This site on a HEPN domain-containing protein from Stenotrophomonas posed a mixed chemical problem: a binder had to cover exposed hydrophobic side chains on helices, accommodate the charges around them and satisfy the backbone of a strand edge. All structures and binding effects described here were computed by a prediction model, and none was measured at the bench.

Target sequence: MAKKTPEQIADEEERTSSLGLLRYAHEYQRAAEMVKQQDDRSVVPYMLIAHSLELGLKAFLRSRGATLDALLELRHGLPRIHERAMGKRLDRLWPSAAELLPTLELLEAANHRQALRYIVNGTKTYPDWNVVNLYAQGMIVALTEHCLRDKFGGKAGAAEVKKNRGPRNVFPKPVPRKT

Starting 76-residue minibinder: FDDVEEAKKALSKLSKHLEDVMDDLMDEIDDDDDDDDEAKELIKKVKEKLKDPPIAYTKLVKKFNKRNGNGVVIIE

Predicted complex (target, then binder):
């Protein structure tokens, strides 16, 4: 299809930075809470919160050098994304990260086959809403400072990275938004 | 039952706290374009706001997991 302009590429990179992905993760978590408050019997919040968890895990991987193509190739495989994040030591930023795996397995099973299983099986198993929502909130909290430092990497972020043993590649300059 | 209501209140406080932090963060980023001192100050603000949540997330997770048998719900 048509090639993207340099401005479109830069805008896309900014939206898909680690902090940009974390911002989207929070927006999905907030939306999930809103739907849950309006309809406590709805399963839609589980679809939204699963996407929040996906985006937060991908935000972490992005901060560890994952390319956008690598993130796209992971698609929506929550346990697989989590395994990659644990391999990059997500537990150092978020000590509860390992406890998330059973919840991700339940969400993947319920959401991946939502339409087909809903018609055929009639019964689905979900994690406790409060537990999965707490994990999503805790993930966002644990990653916020890290993703913020990643955004500013050439200055404030470089000092913090040296302390944490995880040296980071030289970041491209941020594309600021003025107006 | 008092434990459940206290946990629900704690959840609401945590959700509000996160929303406030993220909204403030996004407003600050939109204005921040150039300066090491501004970036350092924003990071310091965010770190300080996130350092003391109203209640520990891990404590609440354990409470709900214990109550719901590993946090599994069946919906038909």
């Amino acid at each position: 299809m048509a090639k993207k302009t340099p401005e479109q590429i830069a805008d896309e990179e900014e939206r898909t930075s680690s902090l940009g992905l974390l911002r989207y993760a929070h927006e999905y978590q907030r939306a999930a809470e809103m739907v849950k408050q309006q309809d406590d019997r709805s399963v839609v919040p589980y679809m939204l919160i699963a996407h929040s968890l996906e985006l937060g895990l991908k935000a972490f991987l992005r901060s560890r050098g994952a390319t956008l193509d690598a993130l796209l190739e992971l698609r929506h495989g929550l346990p697989r994304i989590h395994e990659r994040a644990m391999g990059k030591r997500l537990d150092r930023l978020w000590p509860s990260a390992a406890e998330l795996l059973p919840t991700l397995e339940l969400l993947e099973a319920a959401n991946h086959r939502q339409a087909l299983r809903y018609i055929v099986n009639g019964t689905k198993t979900y994690p406790d809403w409060n537990v999965v929502n707490l994990y999503a909130q805790g993930m966002i909290v644990a990653l916020t400072e890290h993703c913020l430092r990643d955004k500013f990497g050439g200055k404030a972020g470089a000092a913090e990275v040296k302390k944490n043993r995880g040296p980071r590649n030289v970041f491209p300059k941020p594309v600021p938004r003025k107006t | 039952f008092d434990d459940v209501e206290e946990a629900k209140k704690a959840l609401s406080k945590l959700s509000k706290h996160l929303e406030d932090v993220m909204d403030d963060l996004m407003d600050e980023i939109d204005d921040d374009d150039d300066d090491d001192d501004e970036a350092k100050e924003l990071i310091k603000k965010v770190k300080e706001k996130l350092k003391d949540p109203p209640i520990a997330y891990t404590k609440l997770v354990k409470k709900f997991n214990k109550r719901n048998g590993n946090g599994v719900v069946i919906i038909e």

The binder laid two helices across the site and paired a short terminal strand with target Lys124 and Tyr126. Each step made replacements in the current lead, the best design up to that point. Residues belong to the binder unless marked as the target's.

## Step 1

With p.Leu18Asp/p.Ile43Trp/p.Leu60Phe, predicted affinity decreased. Leu18 had rested against target His26, Gln137 and Ile140, Ile43 against target Leu148 and Arg149, and Leu60 against target Leu134. No reliable pose emerged, so a buried carboxylate and crowding by the new rings were only possible explanations.

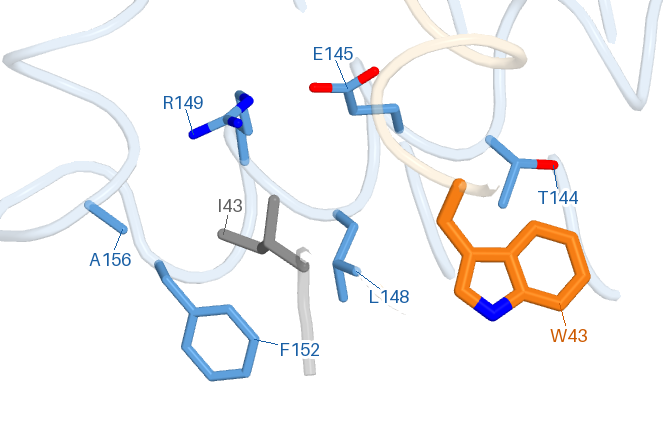
Replacement p.Ile43Trp overlaid on the earlier pose near target Leu148 and Arg149, with the old side chain gray, the new orange and target residues blue. Here and below, any dashes link polar atoms that lie close in one sampled model; only those that persist from model to model count as bonds in the text.

## Step 2

The combination p.Leu42Glu/p.Ile74Tyr/p.Glu76Gly reduced predicted binding. Leu42 had contacted target Phe152, while Ile74 and Glu76 lay by target Thr123. Glutamate was plausibly a poor partner for an aromatic ring, but the variant's placement was uncertain.

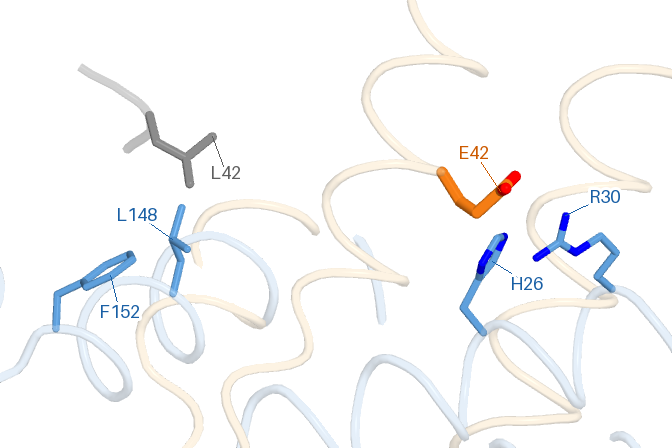
Replacement p.Leu42Glu overlaid on the earlier pose, near target Leu148 and Phe152.

## Step 3

For p.Leu14Gly/p.Asp32Gly, the result was a large predicted gain, making this the current lead. Position 14 only grazed target Gln137, and loop position 32 had no lasting contact before or after. Elsewhere, Ala7 reached target Asn130 and Leu11 reached target Asn133 and Gln137. The first helix may have settled differently, but the replaced residues' own contacts did not explain the gain.

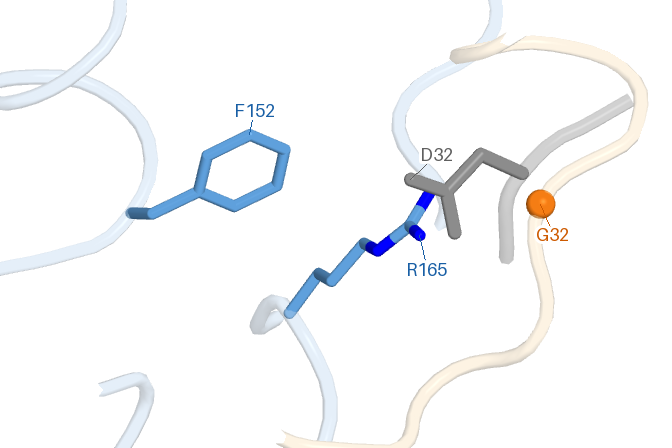
Replacement p.Asp32Gly with target Phe152 and Arg165.

## Step 4

After p.Leu18Val/p.Glu19Val/p.Ile55Val, predicted affinity decreased sharply. In the first helix, Leu18 had touched target His26 and Ile140, and Glu19 target Arg30; Ile55 was peripheral. Valine's shorter reach and lower helix propensity may have mattered, though there was no dependable pose to check.

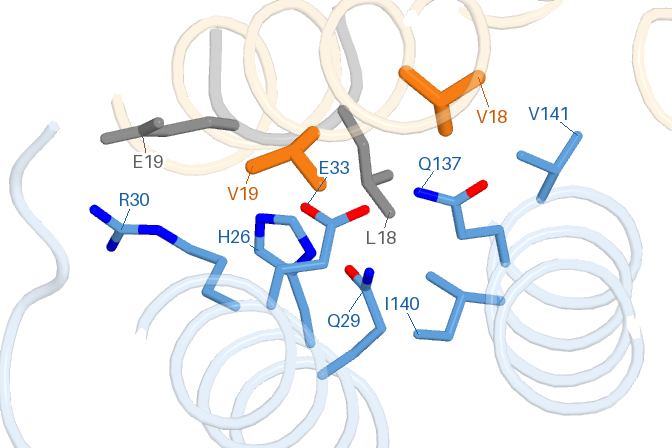
Replacements p.Leu18Val/p.Glu19Val with target His26, Arg30 and Ile140.

## Step 5

The pair p.Asp34Tyr/p.Val73Ala gave a large predicted loss. Loop residue Asp34 had no regular partner, whereas Val73 paired its backbone with target Tyr126 and leaned on target Asp128. Alanine favors strands less than valine and perhaps loosened that pairing, but the complex could not be modelled reliably.

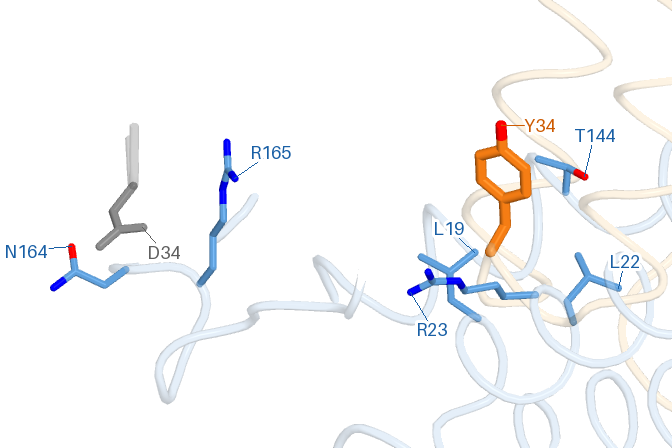
Replacement p.Asp34Tyr overlaid on the earlier pose, near target Arg23 and Arg165.

## Step 6

With p.Leu18Glu/p.Glu76Asp, predicted binding was greatly reduced. As in step 1, an acid replaced the leucine beside target Ile140, probably at a desolvation cost. Shortening Glu76 could also have broken its hydrogen bond to target Thr123. The new geometry remained unresolved.

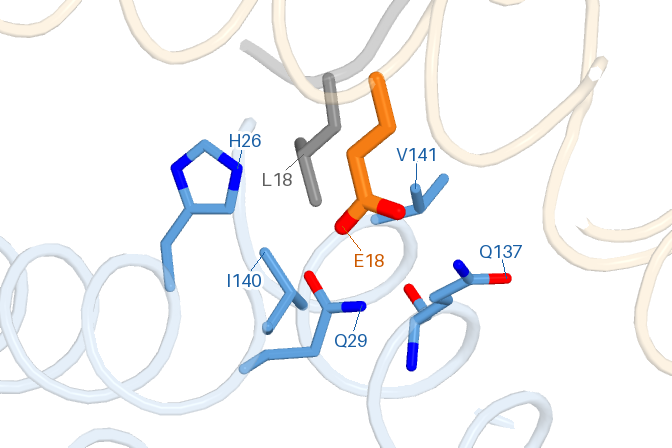
Replacement p.Leu18Glu with target His26, Gln137 and Ile140.

## Step 7

Introducing p.Leu60Ala/p.Ile74Val decreased predicted affinity steeply. Val74 still met target Thr123, but Ala60, in the second helix, no longer reached target Leu134, and the binder shifted. Lost hydrophobic cover seemed the likelier cause, although the replacements were not separated.

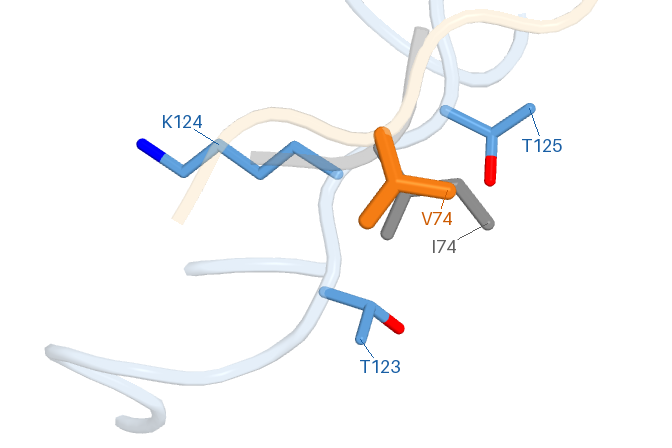
Replacement p.Ile74Val with target Thr123, Lys124 and Thr125.

## Step 8

The replacements p.Gly32Ala/p.Leu50Arg brought a heavy predicted loss. Position 32 stayed off the interface. Arg50 traded leucine's packing against target Val141 and Thr144 for a salt bridge to target Glu145, and the pose moved. The ion pair apparently did not repay the lost nonpolar contact.

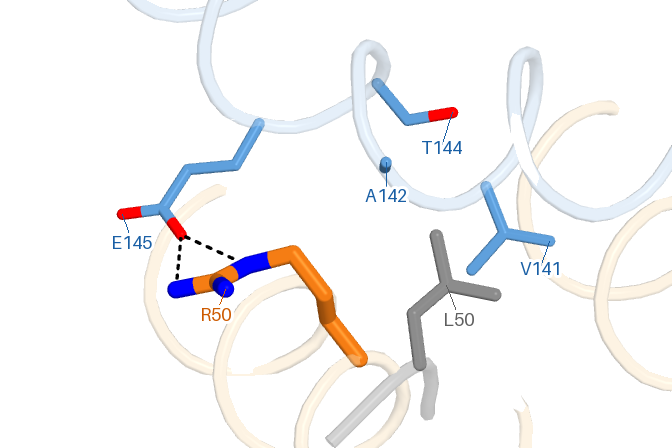
Replacement p.Leu50Arg with target Val141, Thr144 and Glu145.

## Step 9

With p.Met26Phe/p.Ile74Lys/p.Glu76Asn, predicted binding improved, and all three were carried forward. Phe26 kept methionine's partners, target Leu19 and Arg23, perhaps offering them a broader, more rigid surface. Lys74 and Asn76 stayed by target Thr123, and Asp23 gained a salt bridge to target Arg30. No single replacement could be credited.

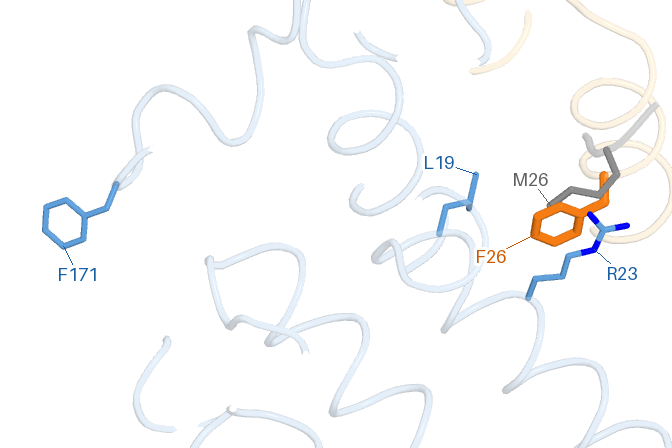
Replacement p.Met26Phe with target Leu19, Arg23 and Phe171.

## Step 10

After p.Glu19Asn/p.Asp34Tyr, predicted binding was strongly reduced. Glu19 had formed a salt bridge with target Arg30, which neutral asparagine could not reproduce, while Asp34 had only brushed target Phe152. Removing two acids may have weakened attraction to the target's basic residues, but no trustworthy pose confirmed this.

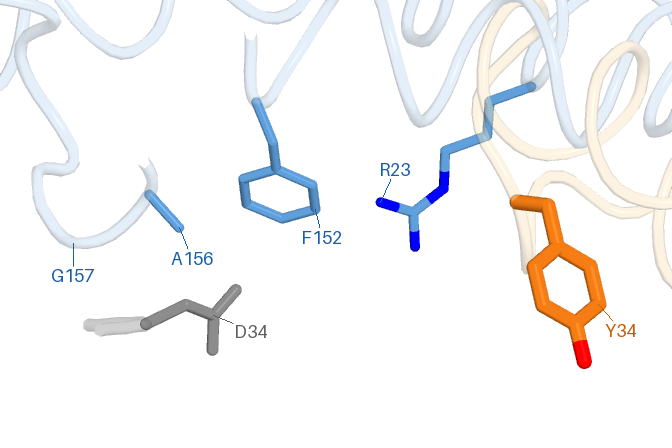
Replacement p.Asp34Tyr overlaid on the earlier pose, near target Arg23 and Phe152.

## Step 11

The set p.Met22Leu/p.Ala39Val/p.Tyr57Met produced a large predicted loss. Met22 had contacted target His26 and Ile140, and Ala39 target Phe152. Tyr57 had spanned target Leu134, Gln137, Gly138 and Val141, a patch that a flat ring probably covered better than methionine could. The variant found no convincing placement.

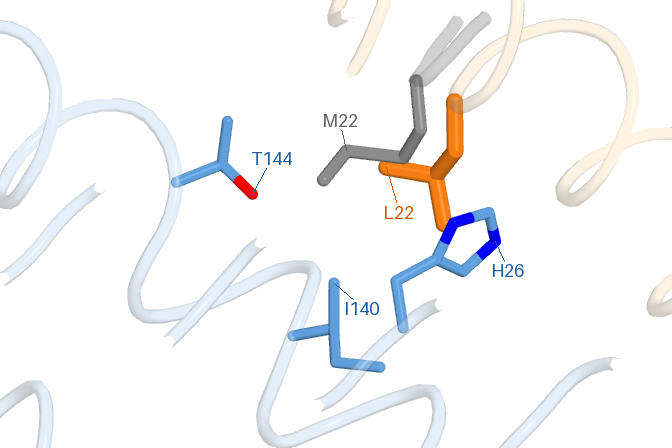
Replacement p.Met22Leu overlaid on the earlier pose, near target His26, Ile140 and Thr144.

## Step 12

With p.Ala39Lys/p.Ile43Val, predicted binding was essentially unchanged, and the current lead stayed. Lys39 still touched target Phe152, and Val43 retained target Leu148, Arg149 and Phe152. This end of the second helix seemed to tolerate some variation.

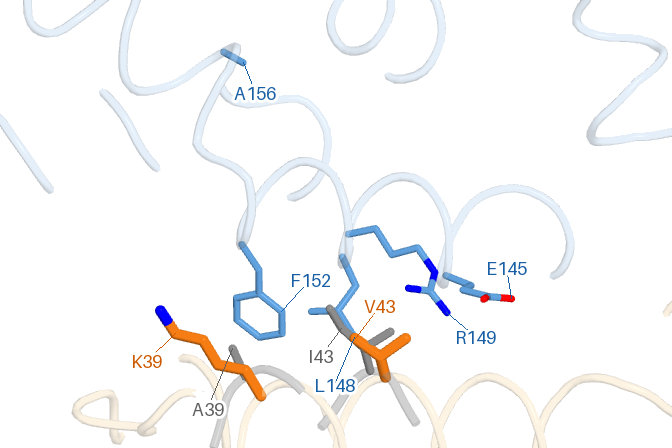
Replacements p.Ala39Lys/p.Ile43Val with target Leu148, Arg149 and Phe152.

## Step 13

Combining p.Val61Ile/p.Asn68Thr increased predicted affinity, and both were kept. Ile61 brought an extra carbon to target Leu134 and Tyr135, possibly fitting better despite leaving target Val131. Thr68 gave up asparagine's hydrogen bond to target Asp128, suggesting it was dispensable, while Tyr57 gained one to target Gln137.

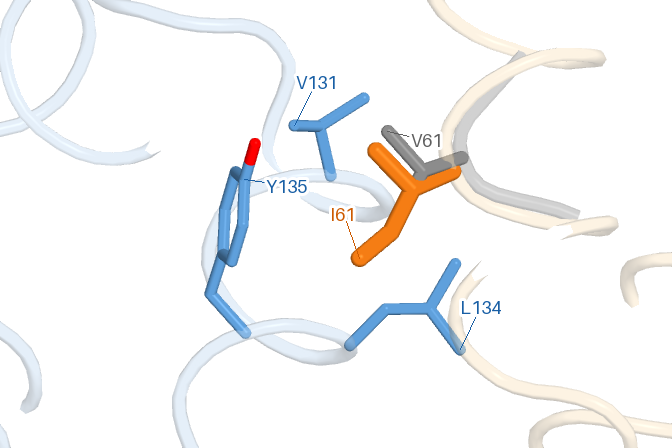
Replacement p.Val61Ile with target Val131, Leu134 and Tyr135.

## Step 14

For p.Leu50Gly/p.Leu60Tyr/p.Ile61Leu, the predicted loss was severe. Glycine removed the side chain covering target Val141 and Thr144 and may have destabilized the helix, while the other replacements reshaped two neighbors of target Leu134. Without a credible pose, the cause stayed open.

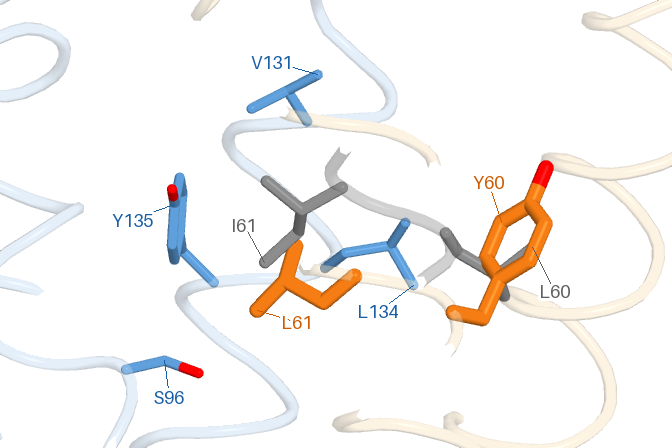
Replacements p.Leu60Tyr/p.Ile61Leu with target Leu134 and Tyr135.

## Step 15

With p.Met22Leu/p.Lys74Gln, predicted affinity decreased greatly. Leu22 kept target His26 and Ile140 but exchanged target Thr144 for Gln137 and Val141. Gln74 gained a hydrogen bond to target Thr125, while Tyr57 lost its bond to target Gln137. Branched leucine may have fitted less well than flexible methionine, but the contacts did not explain so large a drop.

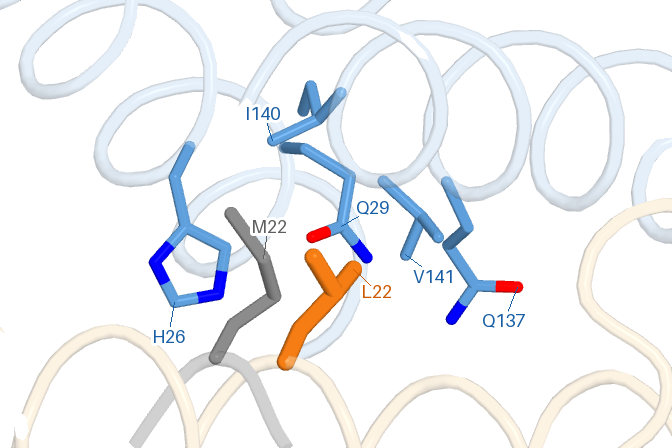
Replacement p.Met22Leu near target His26 and Ile140, with the old binder overlaid on the new pose.

## Step 16

The set p.Leu11His/p.Gly14Leu/p.Leu50Phe yielded a predicted gain and became the current lead. His11 kept contact with target Leu134 and added hydrogen bonds to target Asn130 and Asn133, plausibly suiting that polar edge. Phe50 covered target Val141 and Thr144 with a larger hydrophobe. Restored Leu14 still only skimmed target Gln137, so glycine there was evidently not essential.

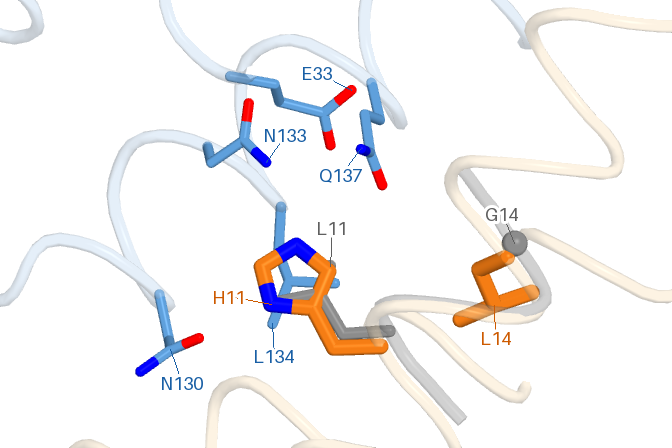
Replacements p.Leu11His/p.Gly14Leu with target Asn130, Asn133 and Gln137.

## Step 17

After p.Asp30His/p.Ala39Leu/p.Leu42Tyr, predicted binding was sharply reduced. His30 lost aspartate's salt bridge to target Arg23. Leu39 stayed on target Phe152, and Tyr42 reached target Leu148 as Ile43 left it. The missing charge, disruption by bulkier side chains, or both could have been responsible.

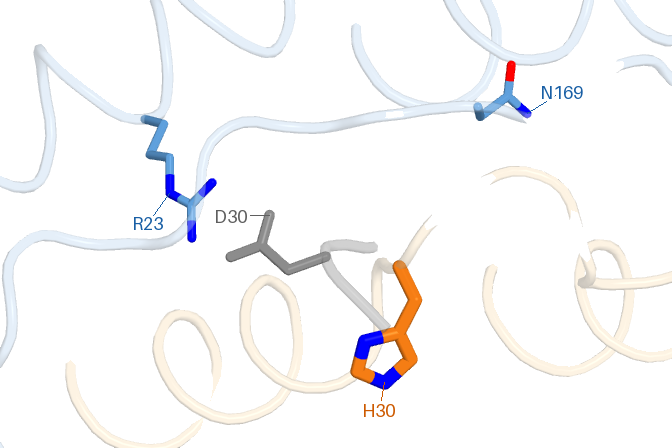
Replacement p.Asp30His with target Arg23 and Asn169.

## What the predictions favored

The best design came from step 16, with a large predicted gain over the start. It carried p.Leu11His/p.Met26Phe/p.Asp32Gly/p.Leu50Phe/p.Val61Ile/p.Asn68Thr/p.Ile74Lys/p.Glu76Asn.

Final sequence: FDDVEEAKKAHSKLSKHLEDVMDDLFDEIDDGDDDDDEAKELIKKVKEKFKDPPIAYTKLIKKFNKRTGNGVVKIN

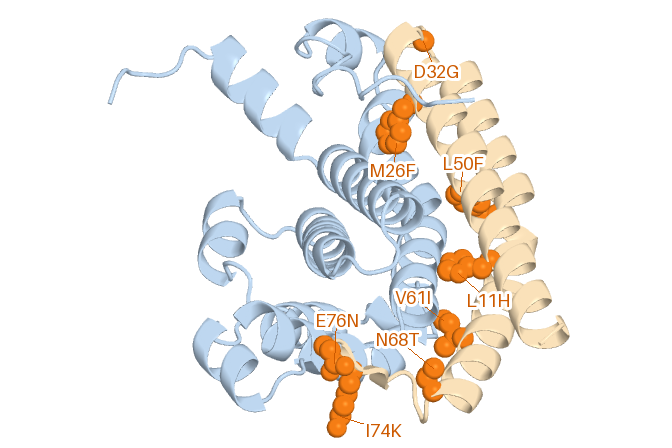
The final complex, with the target pale blue, the binder pale orange and side chains differing from the start as orange spheres.

Because replacements always came in groups, preferences at single positions remained inferences. The predictions favored a hydrophobic center: Leu18 and Met22 against target His26, leucine or phenylalanine at 50 over target Val141 and Thr144, and Tyr57, Leu60, Ile61 and Phe64 around target Leu134. Phe26 extended this surface to target Leu19, while Val73 and Ile75 paired with the target's strand.

At the rim, they favored a hydrogen-bonding residue at 11 and acids at 23, 30 and 34 facing the target's basic side chains. Predicted losses accompanied charge at 18 or 50, smaller side chains at 18, 50, 60 or 73, aromatics at 60, leucine at 22, glutamate or tyrosine at 42, and removal of the acids at 19, 30 or 34, making these the changes to avoid.